Student: The target is a DsrE family protein from Bacteroidota.

Target sequence: MKYLSFIVIFLLFSFASEAQVSKHRVVWDLSSADTTVQGAVFRQINNARTEIPDLDIEVVFHGQAVFAVMKDSTQFASRIKIAKEKGVTLAVCNNSLRRLKIDPSQVSPMATVVPSAVAELIKKQTEGWSYLKASH

Starting binder: QDEEEQEQLMARAMLQFQKMMKRRRQQRKLLRRQQGVGADEEEAAEDAEEAADAQQEKRFYQLLQRRLQQ

The predicted pose of the binder on its target:
Amino acid sequence: MKYLSFIVIFLLFSFASEAQVSKHRVVWDLSSADTTVQGAVFRQINNARTEIPDLDIEVVFHGQAVFAVMKDSTQFASRIKIAKEKGVTLAVCNNSLRRLKIDPSQVSPMATVVPSAVAELIKKQTEGWSYLKASH
Amino acid sequence: QDEEEQEQLMARAMLQFQKMMKRRRQQRKLLRRQQGVGADEEEAAEDAEEAADAQQEKRFYQLLQRRLQQ
Repeated sequence: MKYLSFIVIFLLFSFASEAQVSKHRVVWDLSSADTTVQGAVFRQINNARTEIPDLDIEVVFHGQAVFAVMKDSTQFASRIKIAKEKGVTLAVCNNSLRRLKIDPSQVSPMATVVPSAVAELIKKQTEGWSYLKASH
Repeated sequence: QDEEEQEQLMARAMLQFQKMMKRRRQQRKLLRRQQGVGADEEEAAEDAEEAADAQQEKRFYQLLQRRLQQ
């Protein structure tokens, strides 16, 4: 009886500890104008969340990848909405918008405009986020 | 200087192309709604369209890049 109670308490403690904290965080560096690369990032997010359900995710759009998050024209409106609803942070580089003469008001309301993609990527990596470069 | 101007021309053209592609997606969605397709069929159609539209946008970008560099 006494040892059975300790075993049950230990098992409950172990389950609570395992579920308590997500240790995985990733920032995607997305600068490609290639829409197939942009689309692949959304699929990779889904794949990663299947294997790491509590994964914290940020995608940093910069360079000509900012076309992926234009509110009135994006081909990824459904993907953006789903990602935002699932807690993905969609960050858009203001320096890239300025260079391309794109007004920040044209960006999807599901995204957050940040001053600099480089600075955002540096800060996330300094905070211990894993870094993935979107490629192809 | 000249590269920045080319990037801005590319951005303007890409935004116009994206608007055209959005109108086409909206028209296809209206047609499916008039035909009474279910939610699962609508989602599958939108997924297939997304992949196809991404390829068209990629090709258009490559064409613009080639034309503007001449």

Tutor: The structures and outcomes we discuss are computed predictions, plausible but unconfirmed by measurement.

Student: In the first round, is E7A a favourable mutation for binding?

Tutor: It is predicted to be neutral, so the starting design remains the current lead. Glu7, on the binder's first helix, forms a salt bridge with the target's Arg99. Alanine gives that up and only grazes target Gln64 and Leu100, which suggests the bridge is dispensable.

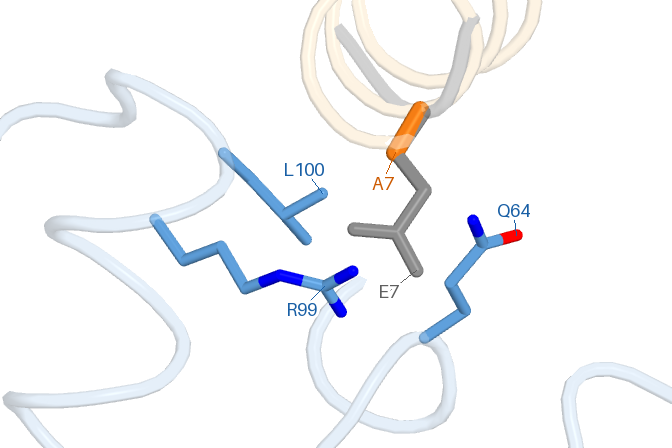
E7A near target Gln64, Arg99 and Leu100, with the old side chain gray, the new one orange and target residues blue. Dashes in these pictures mark polar contacts in a single prediction; only those that persist from model to model count as bonds in the text.

Student: True or false: with A11E, M14Q and R25E, predicted binding weakens.

Tutor: True, by a lot. In the lead's first helix, Ala11 and Met14 rest against target Phe67, Ala11 also meets target Leu100, and Arg25 hydrogen-bonds to the target's Thr74 backbone. The variant has no reliable placement. Polar groups probably suit that greasy patch poorly, though no mutation can be blamed alone.

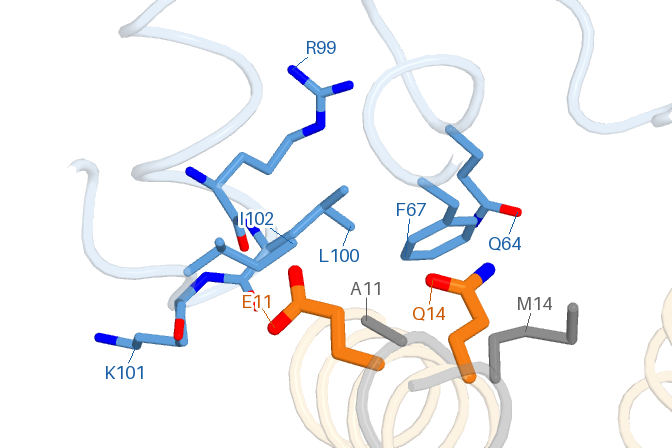
A11E and M14Q laid onto the earlier design's pose, near target Phe67 and Leu100.

Student: Classify the effect of Q18T on affinity: enhancing, neutral or detrimental?

Tutor: Detrimental, in the prediction. The binder's Gln18 lies against target Phe67 and Ser73, hydrogen-bonding to Ser73 and the Phe67 backbone. Threonine is shorter and may not span that gap, but its position is uncertain.

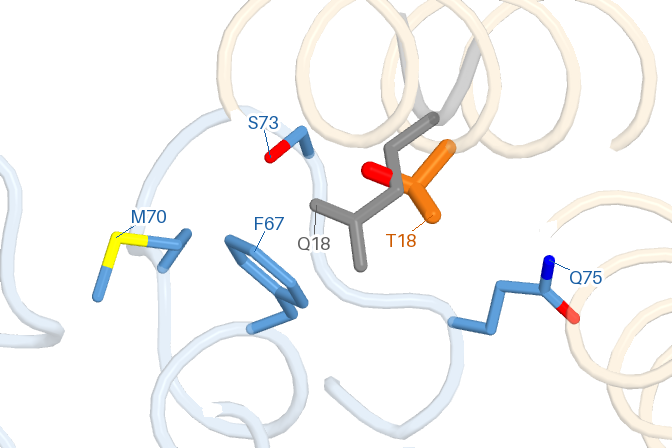
Q18T laid onto the earlier design's pose, near target Phe67 and Ser73.

Student: Are E7L, M21I and E50D favourable together?

Tutor: No, they are predicted to be unfavourable, with no dependable pose. The binder's Met21 has no stable contact, while its Glu50, on the second helix, pairs with target Arg79. Removing the charge at position 7 and shortening the acid at 50 could disturb both salt bridges, but the effects cannot be separated.

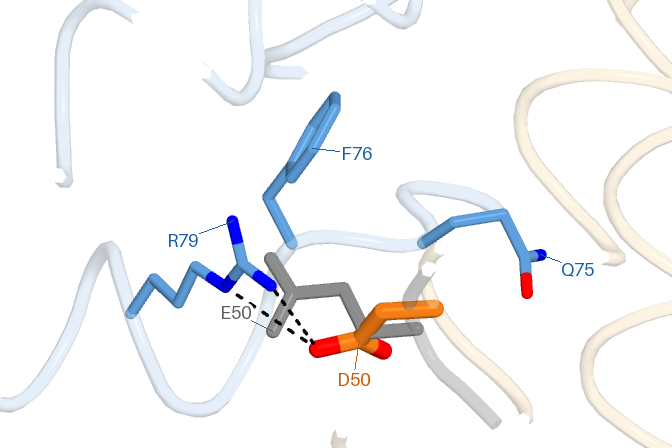
E50D with target Gln75, Phe76 and Arg79.

Student: True or false: E4T, E7R and M14I leave the binder less able to bind.

Tutor: True, it is expected to bind less well, and its placement is unresolved. The binder's Glu4 skims target Arg99, the partner of its Glu7. Arginine at 7 might repel that residue, or isoleucine at 14 might fit target Phe67 less well than flexible methionine.

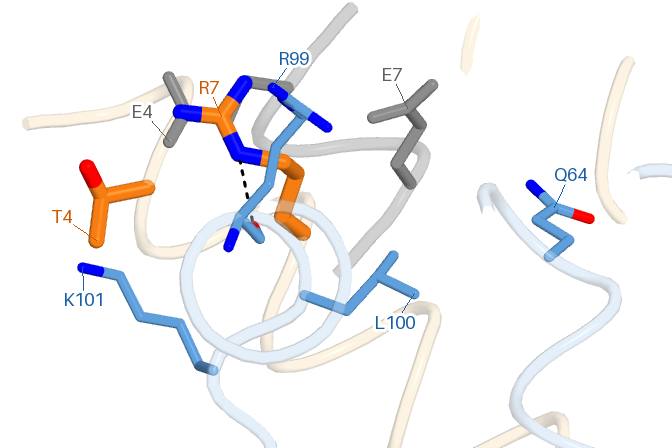
E7R and E4T with target Gln64, Arg99, Leu100 and Lys101.

Student: Is L15I enhancing, neutral or detrimental?

Tutor: Enhancing, with a large predicted gain, and this becomes the current lead. The binder's Leu15 touches target Phe67, Met70 and Ile102. Isoleucine keeps only Met70 and Ile102, and binder Gln18 also stops leaning on Phe67. These contacts don't explain the gain; perhaps branching nearer the backbone fits this hydrophobic spot better.

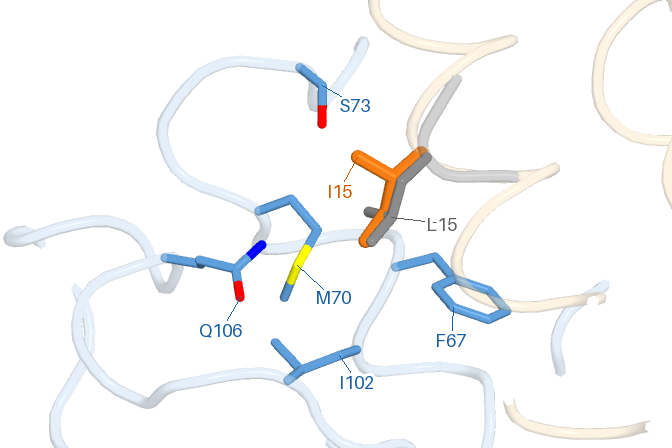
L15I with target Phe67, Met70 and Ile102.

Student: Would Q18R, K19F and Q55D be a favourable change to this lead?

Tutor: No, the prediction is strongly unfavourable and gives no trustworthy pose. The binder's Lys19 and Gln55 only brush target Ser73 and Thr36, respectively. Its Gln18 is more closely engaged, so a bulky positive charge there is a plausible but unproven cause.

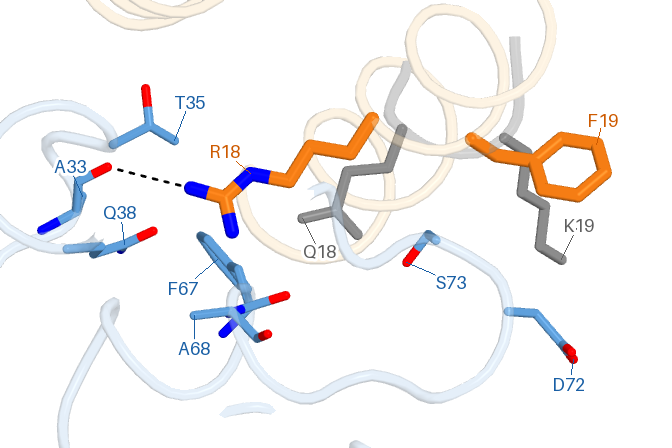
Q18R and K19F with target Phe67, Asp72 and Ser73.

Student: True or false: with K22A, the binder no longer matches the current lead.

Tutor: False; it is predicted to bind about as well, and the lead stays. The binder's Lys22 lies against target Asp72 and hydrogen-bonds to its backbone. Alanine hardly reaches, but binder Arg25 gains hydrogen bonds to the target backbone at Ser73 and Thr74, which may compensate.

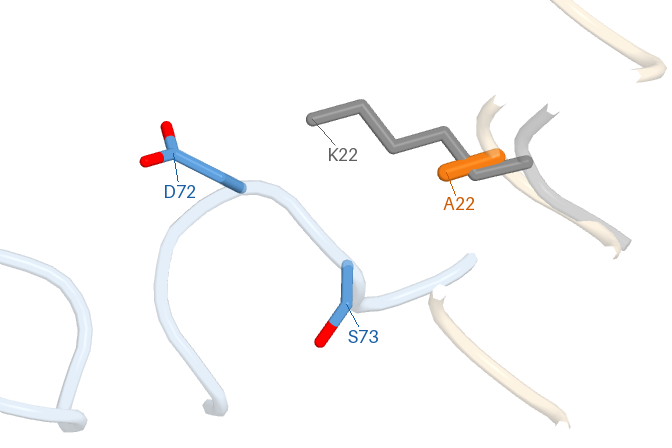
K22A with target Asp72 and Ser73.

Student: How would you classify I15Y?

Tutor: Strongly detrimental to predicted affinity. The binder's Ile15 nestles against target Met70 and Ile102, whereas the tyrosine variant cannot be placed with confidence. A site that accepts leucine and prefers isoleucine probably lacks room for a large ring with a polar tip.

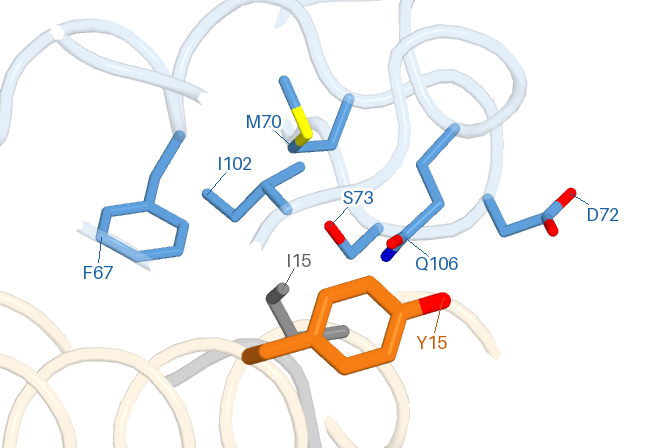
I15Y with target Phe67, Met70 and Ile102.

Student: Is the combination of E7D, D53Q and Y61L favourable?

Tutor: No, computed binding is far worse, with no clear pose. On the binder's second helix, Tyr61 covers target Ala33 and Gln64 and hydrogen-bonds to the latter, while Asp53 scarcely meets target Gln75. Leucine lacks both ring and hydroxyl, which may matter, though the other mutations could contribute.

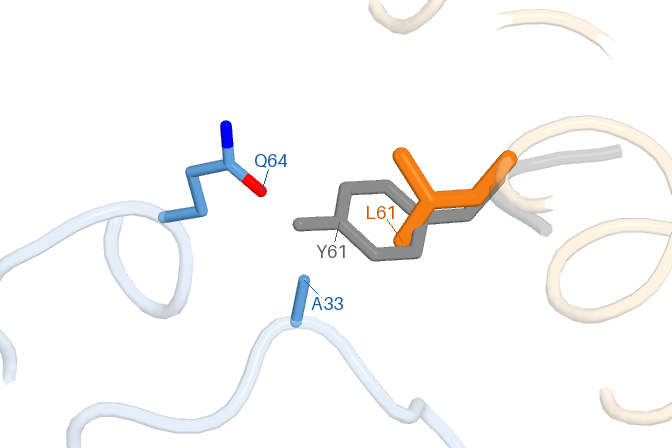
Y61L with target Ala33 and Gln64.

Student: True or false: E57H weakens binding.

Tutor: True, according to the prediction. Like the binder's Glu57, histidine touches target Thr35, but it loses the hydrogen bond to target Gln75. Binder Ala54 also loses its backbone hydrogen bonds to those residues, and binder Lys58 its packing against target Asp34. New contacts from binder Ile15 to target Phe67 and binder Lys19 to target Ser73 apparently cannot offset a loosened second helix.

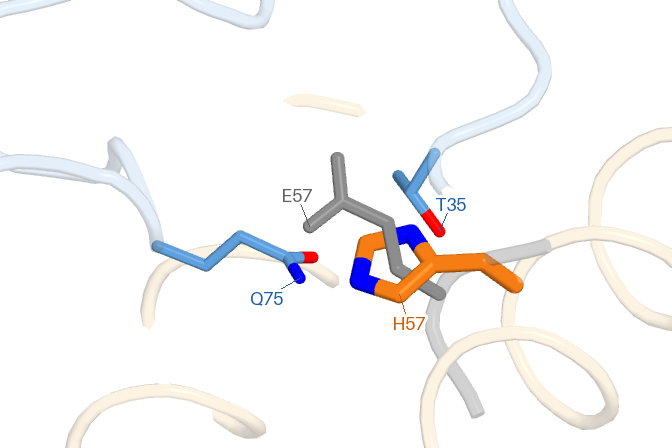
E57H with target Thr35 and Gln75.

Student: Classify Q18E, E50L and A54V together: enhancing, neutral or detrimental?

Tutor: Detrimental, by a wide predicted margin, and the new contacts are uncertain. The binder puts a charge at 18, loses the acid that pairs with target Arg79, and enlarges Ala54, which sits against target Thr35. Any of these could be responsible.

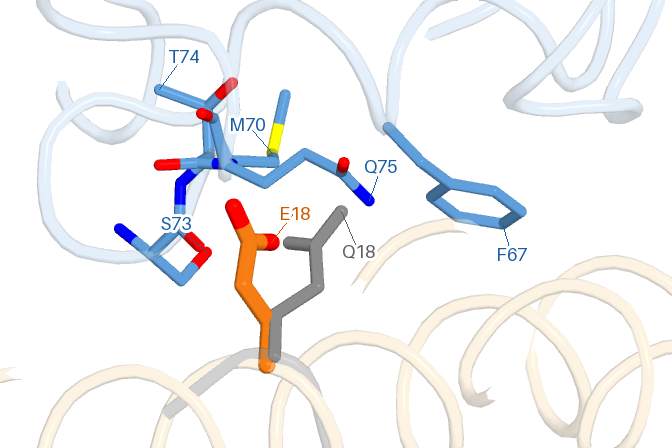
Q18E laid onto the earlier design's pose, near target Phe67 and Ser73.

Student: Do M14E, D53T and A54F favour binding?

Tutor: No, they are modelled as highly unfavourable, without a convincing pose. Glutamate replaces the binder's greasy Met14 beside target Phe67, and phenylalanine at 54 may crowd target Thr35. Both ideas fit earlier rounds, but neither position is changed alone.

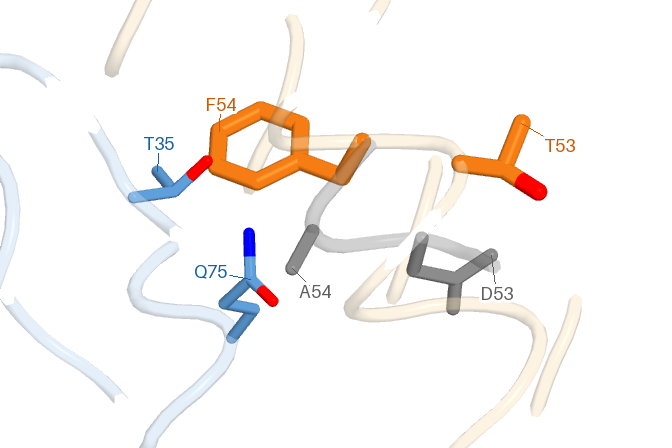
A54F and D53T laid onto the earlier design's pose, near target Thr35 and Gln75.

Student: True or false: with M10L, the binder falls behind the current lead.

Tutor: False; it is predicted to bind better and becomes the lead, retaining L15I. The binder's Met10 only brushes target Gln64, whereas Leu10 settles against target Phe67. The gain likely comes from extra hydrophobic cover around that ring.

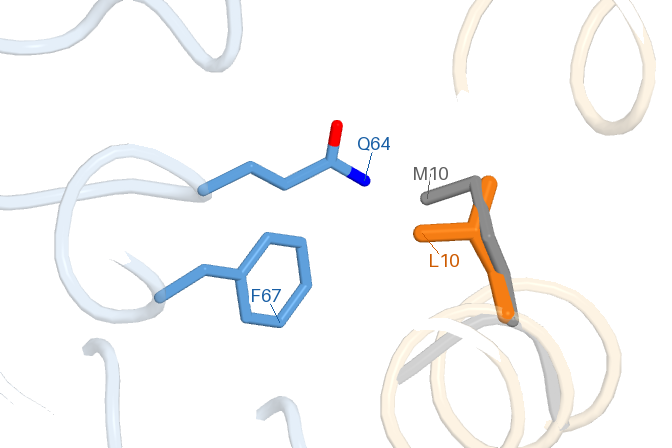
M10L with target Gln64 and Phe67.

Student: Are Q18M, D47L and E57V enhancing, neutral or detrimental?

Tutor: Enhancing, in the prediction, and all three are carried forward. The binder's Met18 gives up glutamine's hydrogen bonds but lies against target Phe67 and Ser73. Its Val57 contacts target Thr35 and Gln75, and its Leu47 just reaches target Arg79, where aspartate had no steady partner. Elsewhere, binder Glu7 gains contacts with target Gln64 and Leu100, while binder Glu50 loses its salt bridge. Nonpolar packing may outweigh the lost polar bonds, but the credit belongs to the group.

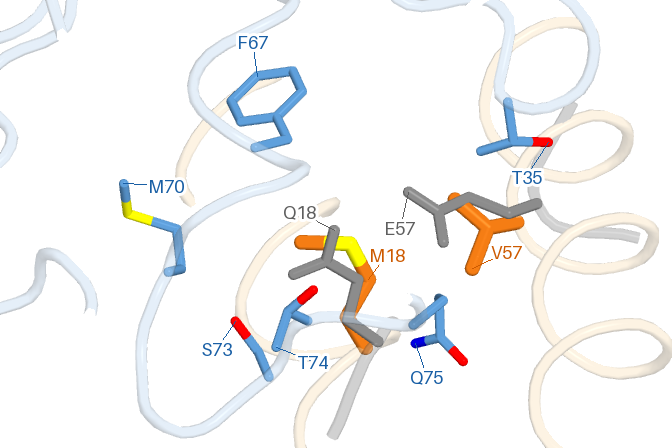
Q18M and E57V with target Thr35, Phe67, Ser73 and Gln75.

Student: Is Y61H favourable?

Tutor: It is predicted to be neither favourable nor harmful, so the lead keeps Tyr61. Histidine still touches target Ala33 and hydrogen-bonds to target Gln64, though it no longer packs against the latter. A smaller polar ring seems sufficient.

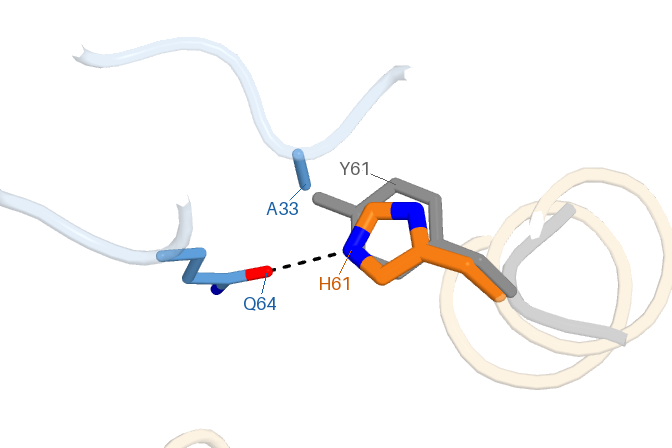
Y61H with target Ala33 and Gln64.

Student: True or false: E7Q costs the binder some affinity.

Tutor: False; expected binding is about the same, and the lead is unchanged. Glutamine keeps the hydrogen bond to target Gln64 but loses the target's Arg99 and Leu100, while binder Ala54 gains contact with target Gln75. Again, the salt bridge looks optional.

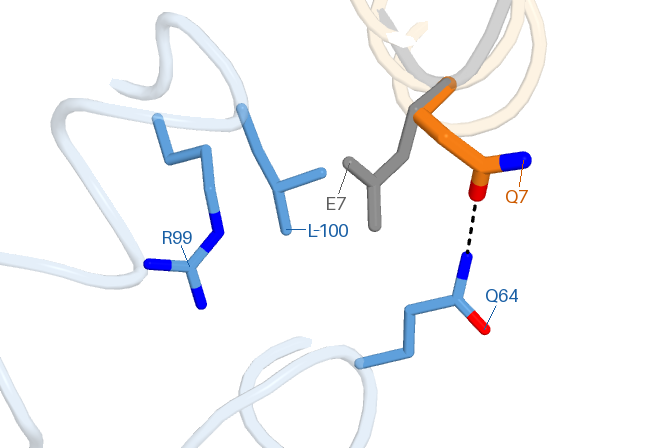
E7Q with target Gln64, Arg99 and Leu100.

Student: Which class does K19R fall into?

Tutor: Neutral for predicted affinity, so it is not kept. The binder's Lys19 rests against target Asp72, while arginine only skims target Asp72, Ser73 and Gln106. Added contacts from binder Lys22 to target Ser73 and binder Ala54 to target Gln75 may balance that.

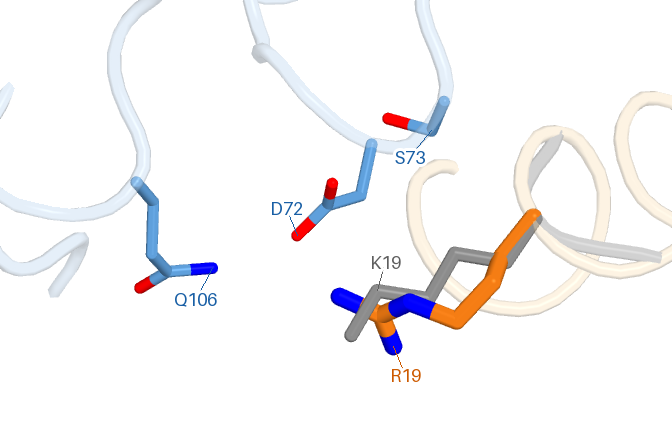
K19R with target Asp72, Ser73 and Gln106.

Student: Which design is best overall?

Tutor: The one carrying M10L, L15I, Q18M, D47L and E57V. It is predicted to bind far better than the start, with a confidently modelled interface.

Final binder: QDEEEQEQLLARAMIQFMKMMKRRRQQRKLLRRQQGVGADEEEAAELAEEAADAQQVKRFYQLLQRRLQQ

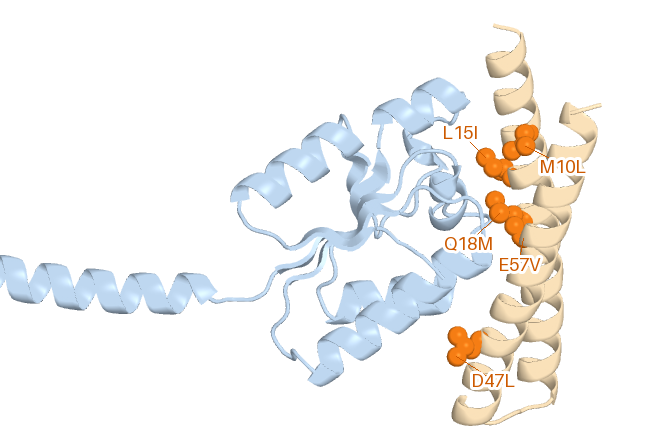
The whole final complex, with the target pale blue, the binder pale orange and side chains that differ from the start as orange spheres.

Student: What does this target want from a binder?

Tutor: The predictions favour a hydrophobic face on the first helix. The binder's Leu10, Ala11, Met14 and Met18 gather around target Phe67, with Ala11 also meeting target Leu100 and Ile15 meeting target Ile102. Isoleucine at 15 and leucine at 10 have the clearest support, since each helps alone. Position 18 seems to suit a long, uncharged side chain.

On the second helix, they favour small Ala54 and compact Val57 against target Thr35, and a hydrogen-bonding ring at 61 beside target Gln64. The binder's Gln8, Arg25, Glu50 and Lys58 add polar contacts, though none is tested alone, and its charges at 7 and 22 each appear dispensable.

They disfavour tyrosine at 15, threonine at 18 and histidine at 57. More tentatively, because those mutations come in groups, they argue against polar residues at 11 and 14, charge at 18 and bulk at 54.